How can a small helical protein grip a surface where greasy patches lie among charged side chains and exposed backbone? This site on oligoribonuclease from Cutibacterium acnes poses that problem, since polar groups covered by a binder generally need partners to replace the water they lose.

Target sequence: MLVWIDCEMTGLDLAHDGLIEVAALVTDGQLNVQGEGVDVIIKPEPQWLDHMNDFVRNMHTTSGLLAELDKGLTMAQAQDQVLDYIRTYVPQAGKAPLAGNTIGTDRSFLAKDMPKLESYVHYRNVDVSSIKELARRWYPRAFGHSPEKQGNHRALADIQESIEELMYWREVLMVPSPGPETTRCDEIAAKYQGFLTGAGRD

Starting 92-residue minibinder: MSEKEIKDWLYNEMLADLAAIEAAFNAIRAKVDKAFQIMLDNAGSGAEKSRLEADKQLVHMQLDKAQEKTEKRAVRMYDAMTREVEKMFGGQ

The two are predicted to dock like this:
């Protein structure tokens, strides 16, 4: 299972900004979505709204999120709703990696504002932007033809687009399962063992 | 020139254009970093410095998105030209 999360914040200043929307979707290892997901809006602290710059304020106005903040949950209520959905499909803590797009930023805000949620997922990430950076360098045509994103800045829709992006990368960049035969894997492994370190060249 | 030779030439020109795009955006990033460093050196508080670092990150994220859009447009332009070459030599 993979736990996909996307967050919207009042800005990127970890000390002075906070979470205002969190969405989650669980998939299996083949990217089949489990259930309908969850999308919660969090009523911001007044000081987070005061800190929000005009660029971020305009983004959340355009997406419609700013108008919804008055109806937002408390941080504790929002965390509990997200965890209730995740636990339905991932009943054991520390098992499912955290997945998303540039997910490290989201994880930092989760660790600050939703520590129970952050600690519930495995410490490893599945970051779709890492695969995109390799595609840009190694496969410029495949990179150039990747699916267009709407860029809605609404958390659940952005998760769905990230999953679709990973489906594209899997099909265009990765060998089909079950991959090469054992002998071919052994040949490739031998080619790179000690290639940079020099270990085993004797 | 054969069809293959023309297509190989187009691919290499695409790589050259992608390299030029990267260089141009890196020059912009260097100017952004310098501008934010000047602002950081004149910041009066730790809170102001923290805000400036976050604002710099937002600007870099916008530059990354702009570069990606520019790169994708360049790739699609070269793909369109490659398809015209294929039509010229009776391809589908």
């Amino acid at each position: 299972m993979l736990v996909w999360i996307d967050c919207e914040m009042t800005g990127l200043d970890l000390a002075h900004d906070g979470l205002i929307e969190v969405a989650a979707l669980v998939t299996d290892g083949q990217l089949n979505v489990q259930g309908e997901g969850v999308d919660v809006i969090i009523k911001p602290e007044p000081q987070w709204l005061d800190h929000m710059n005009d660029f971020v304020r305009n983004m959340h106005t355009t997406s419609g999120l700013l108008a919804e903040l008055d109806k937002g949950l408390t941080m504790a209520q929002a965390q509990d709703q997200v965890l209730d959905y995740i636990r339905t499909y991932v009943p054991q803590a520390g098992k499912a990696p955290l997945a998303g797009n540039t997910i490290g930023t989201d994880r930092s805000f989760l660790a600050k504002d939703m520590p129970k949620l952050e600690s519930y997922v495995h410490y490893r990430n599945v970051d779709v932007s890492s695969i995109k950076e390799l595609a840009r360098r190694w496969y410029p045509r495949a990179f150039g033809h990747s699916p267009e994103k709407q860029g809605n800045h609404r958390a659940l829709a952005d998760i769905q687009e990230s999953i679709e992006e990973l489906m594209y990368w899997r099909e265009v960049l990765m060998v089909p399962s079950p991959g090469p035969e054992t002998t071919r894997c052994d040949e490739i492994a031998a080619k790179y063992q000690g290639f940079l370190t020099g270990a085993g060249r004797d | 020139m054969s069809e293959k030779e023309i297509k190989d030439w187009l691919y290499n020109e695409m790589l050259a254009d992608l390299a030029a795009i990267e260089a141009a955006f890196n020059a912009i990033r260097a100017k952004v970093d310098k501008a934010f460093q000047i602002m950081l050196d004149n910041a009066g508080s730790g809170a102001e410095k923290s805000r400036l670092e976050a604002d710099k990150q937002l600007v870099h994220m916008q530059l990354d998105k702009a570069q990606e859009k520019t790169e994708k447009r360049a790739v699609r332009m070269y793909d369109a030209m490659t398809r015209e070459v294929e039509k010229m030599f009776g391809g589908q």

All structures and binding effects here are model predictions, not experimental findings. Each round mutates the incumbent, the best binder so far. Residues belong to the binder unless marked as the target's.

## Round 1

Problem: Imagine the starting design with L18W in helix 1 and R51N and Q57M in helix 2. How would its affinity compare?

Solution: Predicted affinity is roughly unchanged, so the incumbent stays. W18 lies against target R136, P140 and F143, but N51 loses arginine's hydrogen bonds to target D13 and H51. M57 still meets target L12. Gain and loss may cancel.

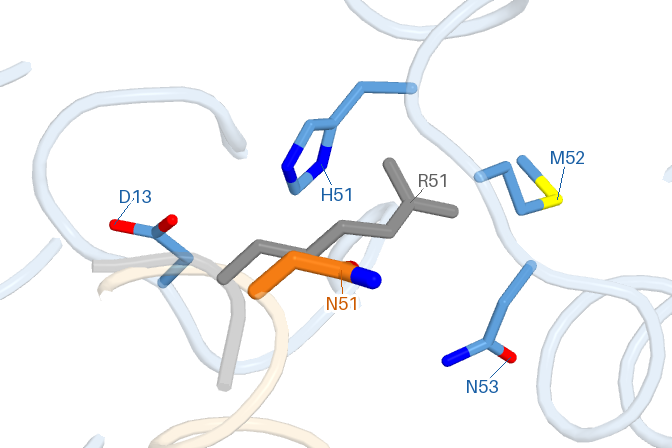
R51N near target D13, H51 and N53, with the old side chain gray, the new orange and target residues blue. Only one of the repeated predictions is pictured each time, with dashes for its possible hydrogen bonds; only those that persist from model to model count as bonds in the text.

## Round 2

Problem: Would R51Y, Q57W and L58V, all in helix 2, be worth keeping?

Solution: No, predicted binding declines. The original residues touch target L12, D13 and H51. The variant cannot be placed reliably on the target, so its contacts offer no explanation.

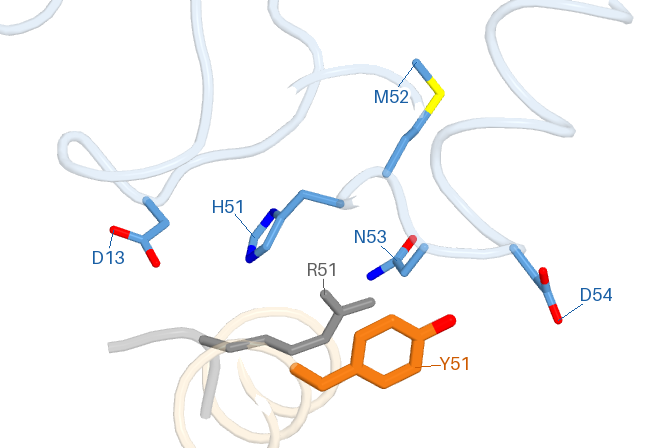
R51Y near target D13, H51 and N53.

## Round 3

Problem: Evaluate Q62I, E71I and D79N in helix 2: better, worse or equivalent?

Solution: A slightly worse binder is predicted. I62 still meets target F55, and N79 hydrogen-bonds to target H145. I71 touches target R136 and F143 but cannot keep glutamate's salt bridge to that arginine, a plausible cost.

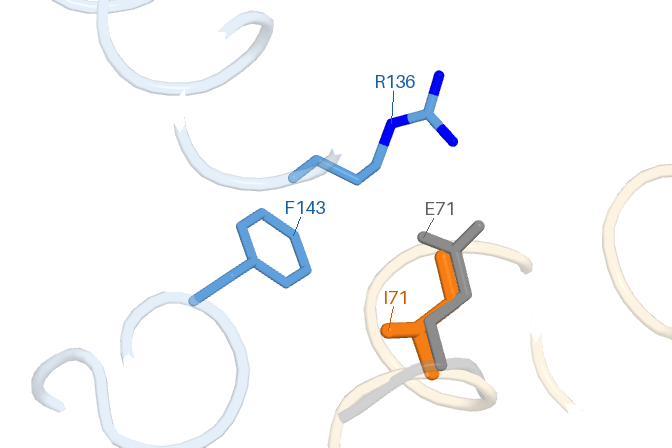
E71I beside target R136 and F143.

## Round 4

Problem: Suppose only R51N and D79Y distinguish a variant from the incumbent. How would affinity compare?

Solution: Lower affinity is expected. In the incumbent, R51 hydrogen-bonds to target D13 and H51, and D79 rests against target H145. With no dependable bound structure for the variant, the cause stays open.

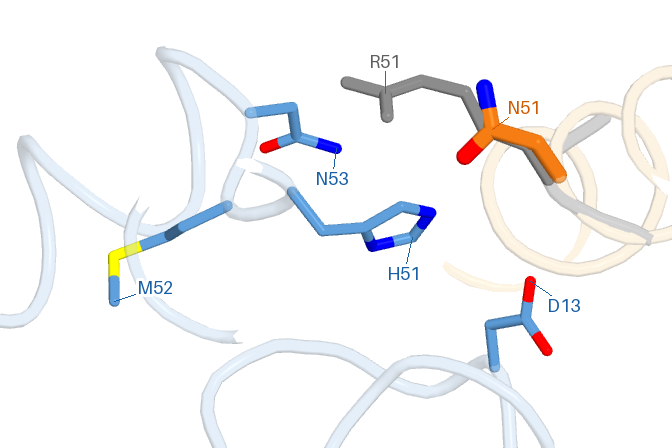
R51N near target D13, H51 and N53.

## Round 5

Problem: Would N12S in helix 1, with A47D, D55E and V75I in helix 2, be worth adopting?

Solution: Not especially; modelled binding barely changes. D47 gains a hydrogen bond to target H16, E55 preserves one to target N53, and S12 has no lasting contact. I75 keeps target P140 and G144 but leaves R141, while R51 loses contacts, perhaps offsetting the gain.

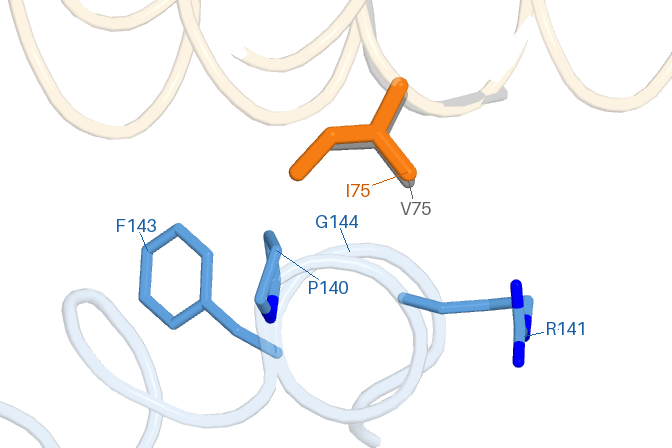
V75I among target P140, R141, F143 and G144.

## Round 6

Problem: Do M14T, Q57M and E71W make a better, worse or equivalent binder?

Solution: A worse one, by prediction. In helix 1, the shorter T14 loses methionine's contact with target P140. W71 reaches target F143 but forfeits the salt bridge to target R136, while M57 stays on target L12. Either loss could matter.

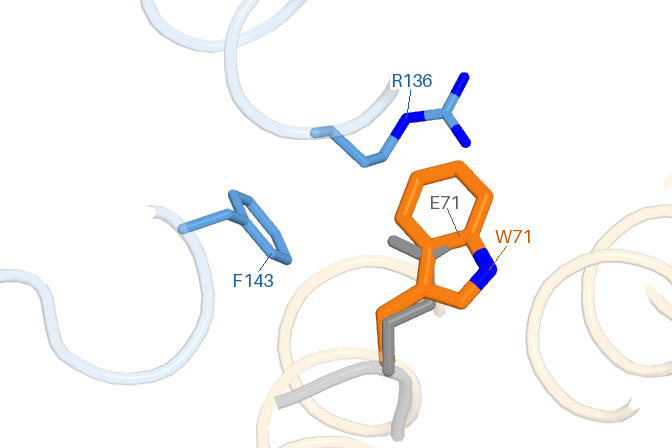
E71W beside target R136 and F143.

## Round 7

Problem: Picture helix 2 carrying Q57F, K65N and R76S. What happens to affinity?

Solution: Computed affinity is comparable, and the starting design remains the incumbent. F57 keeps contact with target L12, and N65 loses a glancing touch on target H153. S76 gives up arginine's bonds to target G144 and E148; new packing elsewhere, including L58 against target F55, may compensate.

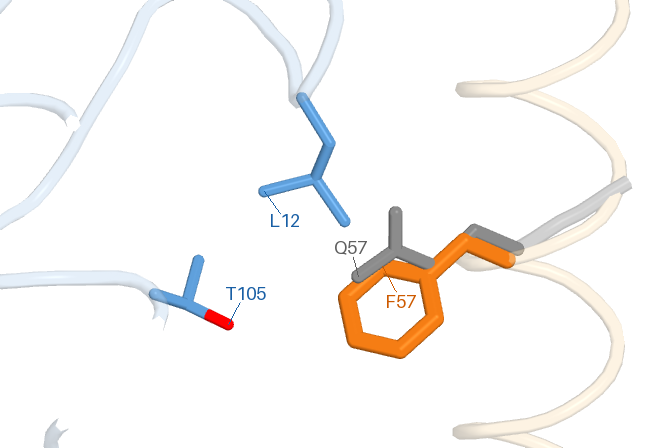
Q57F near target L12 and T105.

## Round 8

Problem: Would A47D, V75I and D79Y be worth keeping together?

Solution: Yes, predicted binding improves, and this becomes the incumbent. D47 hydrogen-bonds to target H16, which alanine only grazes. The larger I75 reaches target F143, and Y79 spans target R141 and H145. Round 5 shares the first two mutations, suggesting that tyrosine's broad ring helps here, though other differences prevent isolating it.

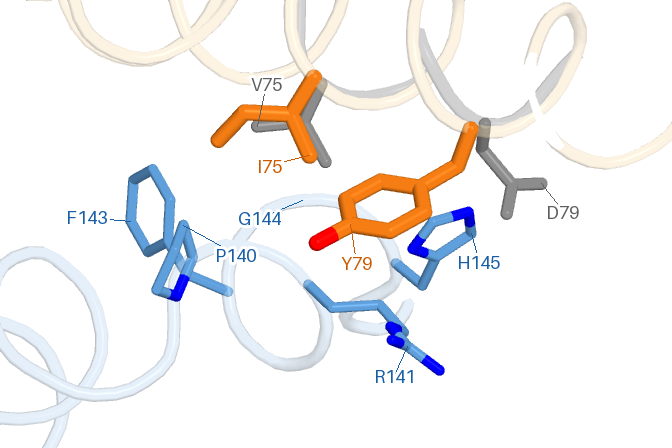
V75I and D79Y near target P140, R141, F143 and H145.

## Round 9

Problem: Judge A20R and I38V in helix 1: better, worse or equivalent?

Solution: The binder is predicted to be slightly better, and both mutations carry forward. Neither position holds the target before or after. K72 gains a hydrogen bond to the backbone of target S146, but other contacts vanish, leaving the improvement unexplained.

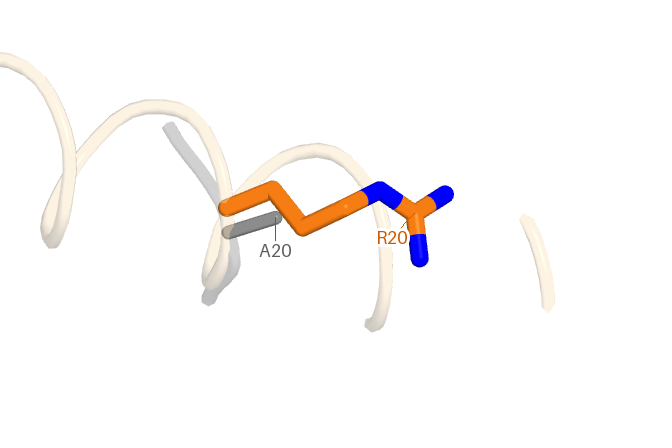
A20R, with no target residue close enough to draw.

## Round 10

Problem: Imagine adding M39L and L40M in helix 1 and M77A and Y79S in helix 2. How would affinity compare?

Solution: Expected affinity is about the same, so the incumbent stays. Of these positions, only 79 touches the target. Serine trades the ring's packing for a hydrogen bond to target H145, so tyrosine appears replaceable in this setting.

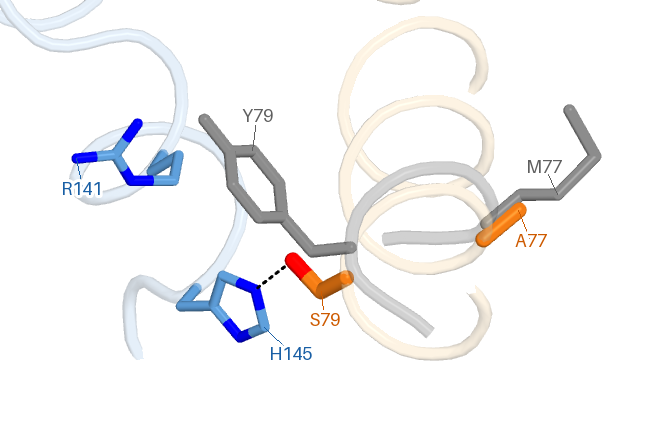
Y79S and M77A, with target R141 and H145.

## Round 11

Problem: Are M61V, R76N and Y79Q in helix 2 worth adopting?

Solution: No, predicted binding falls sharply. V61 scarcely reaches target L12, where methionine packs. N76 loses the salt bridge to target E148 and hydrogen bonds to the backbone of target G144 and S146. Q79 retains tyrosine's partners, so shortened reach at 61 and 76 may be responsible.

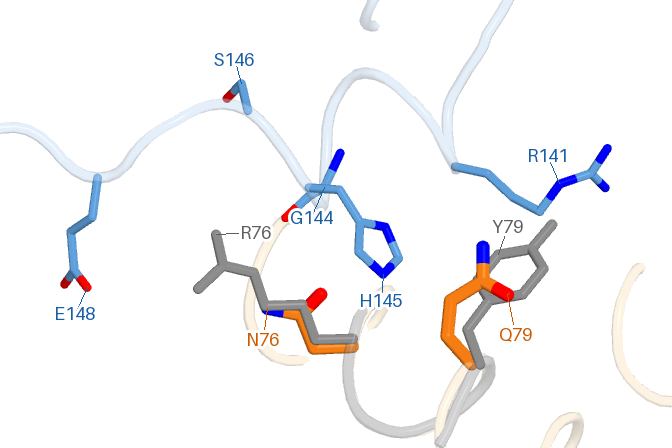
R76N and Y79Q near target R141, G144, H145, S146 and E148.

## Round 12

Problem: Evaluate E22Y in helix 1 with L58F, Q62H and I75Q in helix 2: better, worse or equivalent?

Solution: The prediction is far worse, with no trustworthy bound arrangement. E22Y removes a charge paired with target R136, I75Q makes the partner of target P140 and F143 polar, and the other mutations alter residues touching target F55. Any could contribute.

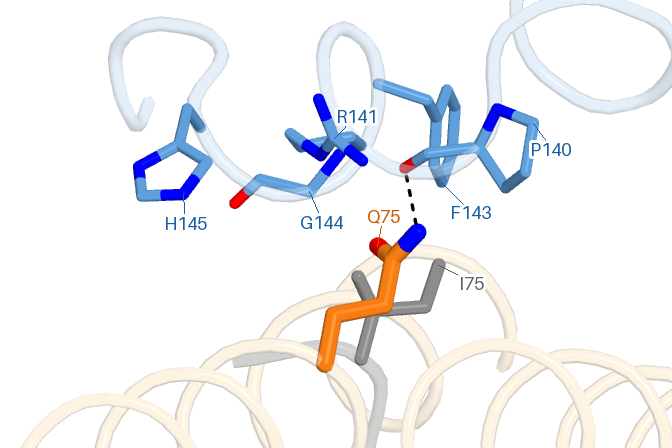
I75Q near target P140, F143 and G144.

## Round 13

Problem: Consider K31E and M39L in helix 1 with E48D and M77A in helix 2. How would affinity compare?

Solution: Modelled affinity is slightly higher, making this the incumbent. None of these residues, old or new, steadily touches the target, so contacts do not explain the gain.

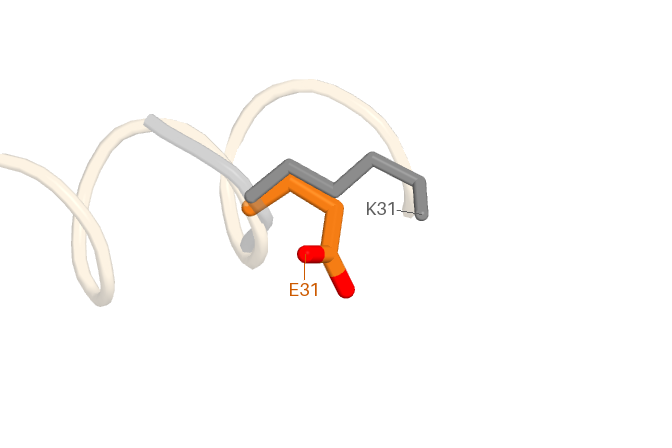
K31E, with no target residue near enough to show.

## Round 14

Problem: Would R51N and E71W be worth keeping?

Solution: No, computed binding weakens. N51 keeps a backbone hydrogen bond to target D13 but leaves target H51. W71 swaps the salt bridge with target R136 for packing on target R136 and F143. As in rounds 3 and 6, nonpolar bulk may be a poor substitute for charge.

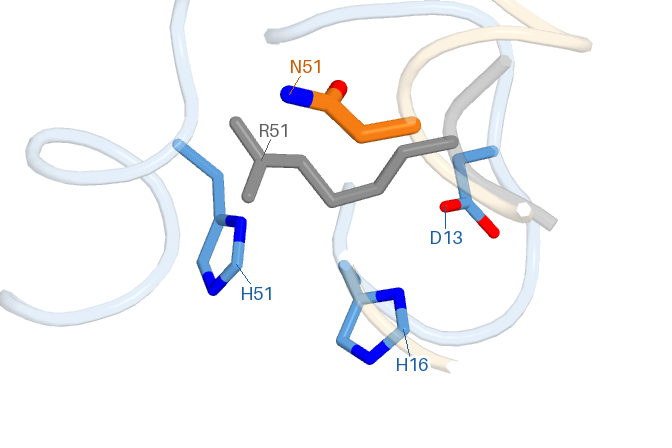
R51N near target D13, H16 and H51.

## Round 15

Problem: Are D55E, T70I and Y79D in helix 2 together better, worse or equivalent?

Solution: They give a worse predicted binder. E55 loses the hydrogen bond to target N53, and D79 keeps target H145 but no longer covers target R141. Position 70 stays off the interface. Both losses may contribute.

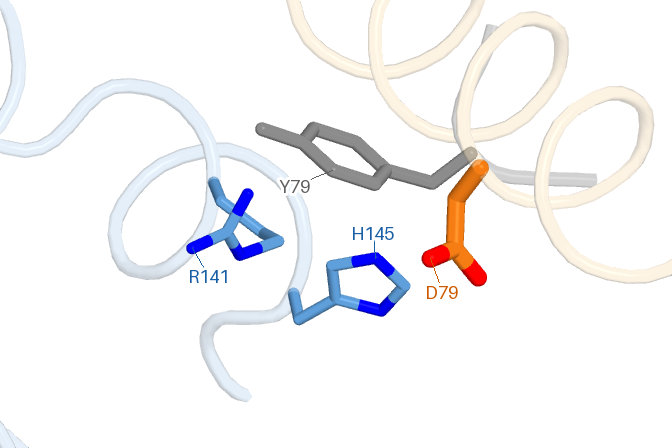
Y79D beside target R141 and H145.

## Round 16

Problem: Imagine the incumbent with D47A, I75V and Y79D. Where would affinity stand?

Solution: Predicted affinity is lower. These mutations reverse round 8: A47 only brushes target H16, V75 leaves target P140 and F143, and D79 leaves target R141. The smaller side chains seem to cover the site less well.

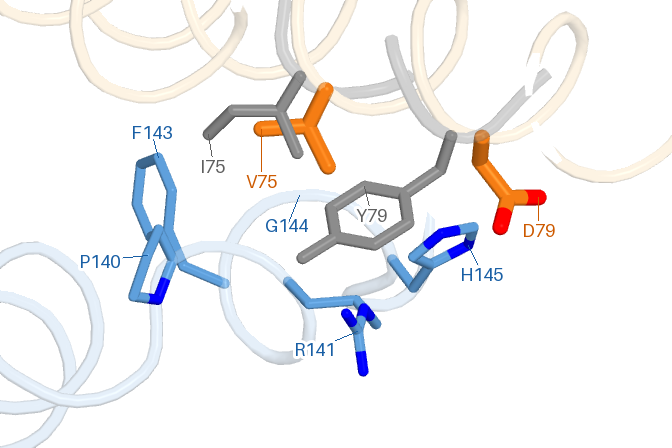
I75V and Y79D near target P140, R141, F143 and H145.

## Round 17

Problem: Would W9F and D17E in helix 1 be worth adopting?

Solution: Not especially; predicted binding hardly moves, and the incumbent stays. Neither position engages the target before or after. R51 slips off target H51 and R76 loses its salt bridge to target E148, without evident cost.

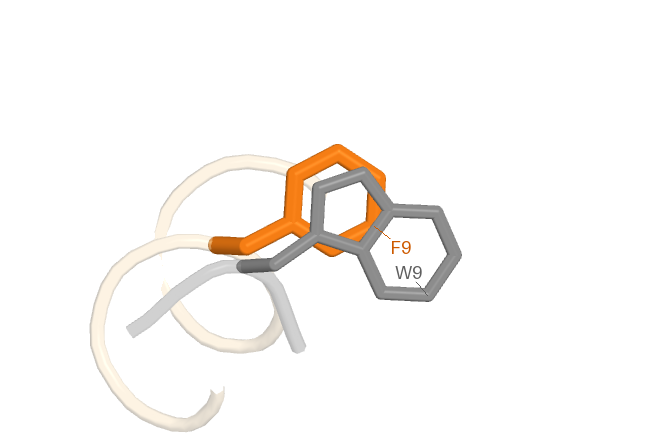
W9F, with no target residue close enough to draw.

## What the target wants

The best design comes from round 13 and is predicted to bind far better than the start, with moderate confidence in its interface. It carries A20R, K31E, I38V, M39L, A47D, E48D, V75I, M77A and D79Y.

Final sequence: MSEKEIKDWLYNEMLADLARIEAAFNAIRAEVDKAFQVLLDNAGSGDDKSRLEADKQLVHMQLDKAQEKTEKRAIRAYYAMTREVEKMFGGQ

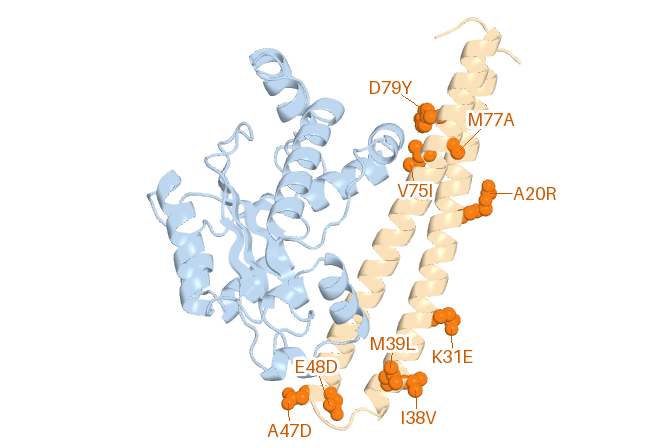
The final complex, with the target pale blue, the binder pale orange and side chains differing from the start as orange spheres.

The predictions favor an interface carried by helix 2, although grouped mutations leave individual roles uncertain. At one end, polar D47, R51 and D55 meet target H16, H51 and N53, respectively, while nonpolar A54, L58 and M61 cover target L12. In the middle, acidic E68 pairs with target K132, and E71 joins helix 1's E22 at target R136. At the other end, hydrophobic M14 and I75 cover target P140, the long R76 reaches the target's backbone and E148, and Y79 lies across target R141 and H145.

The predictions discourage nonpolar replacements for E71, a return to aspartate at 79, and shortening 61 and 76 together. Replacing R51 is risky, though tolerated in one combination. Overall, they favor fuller packing around target P140 to H145 that preserves the neighboring charge pairs.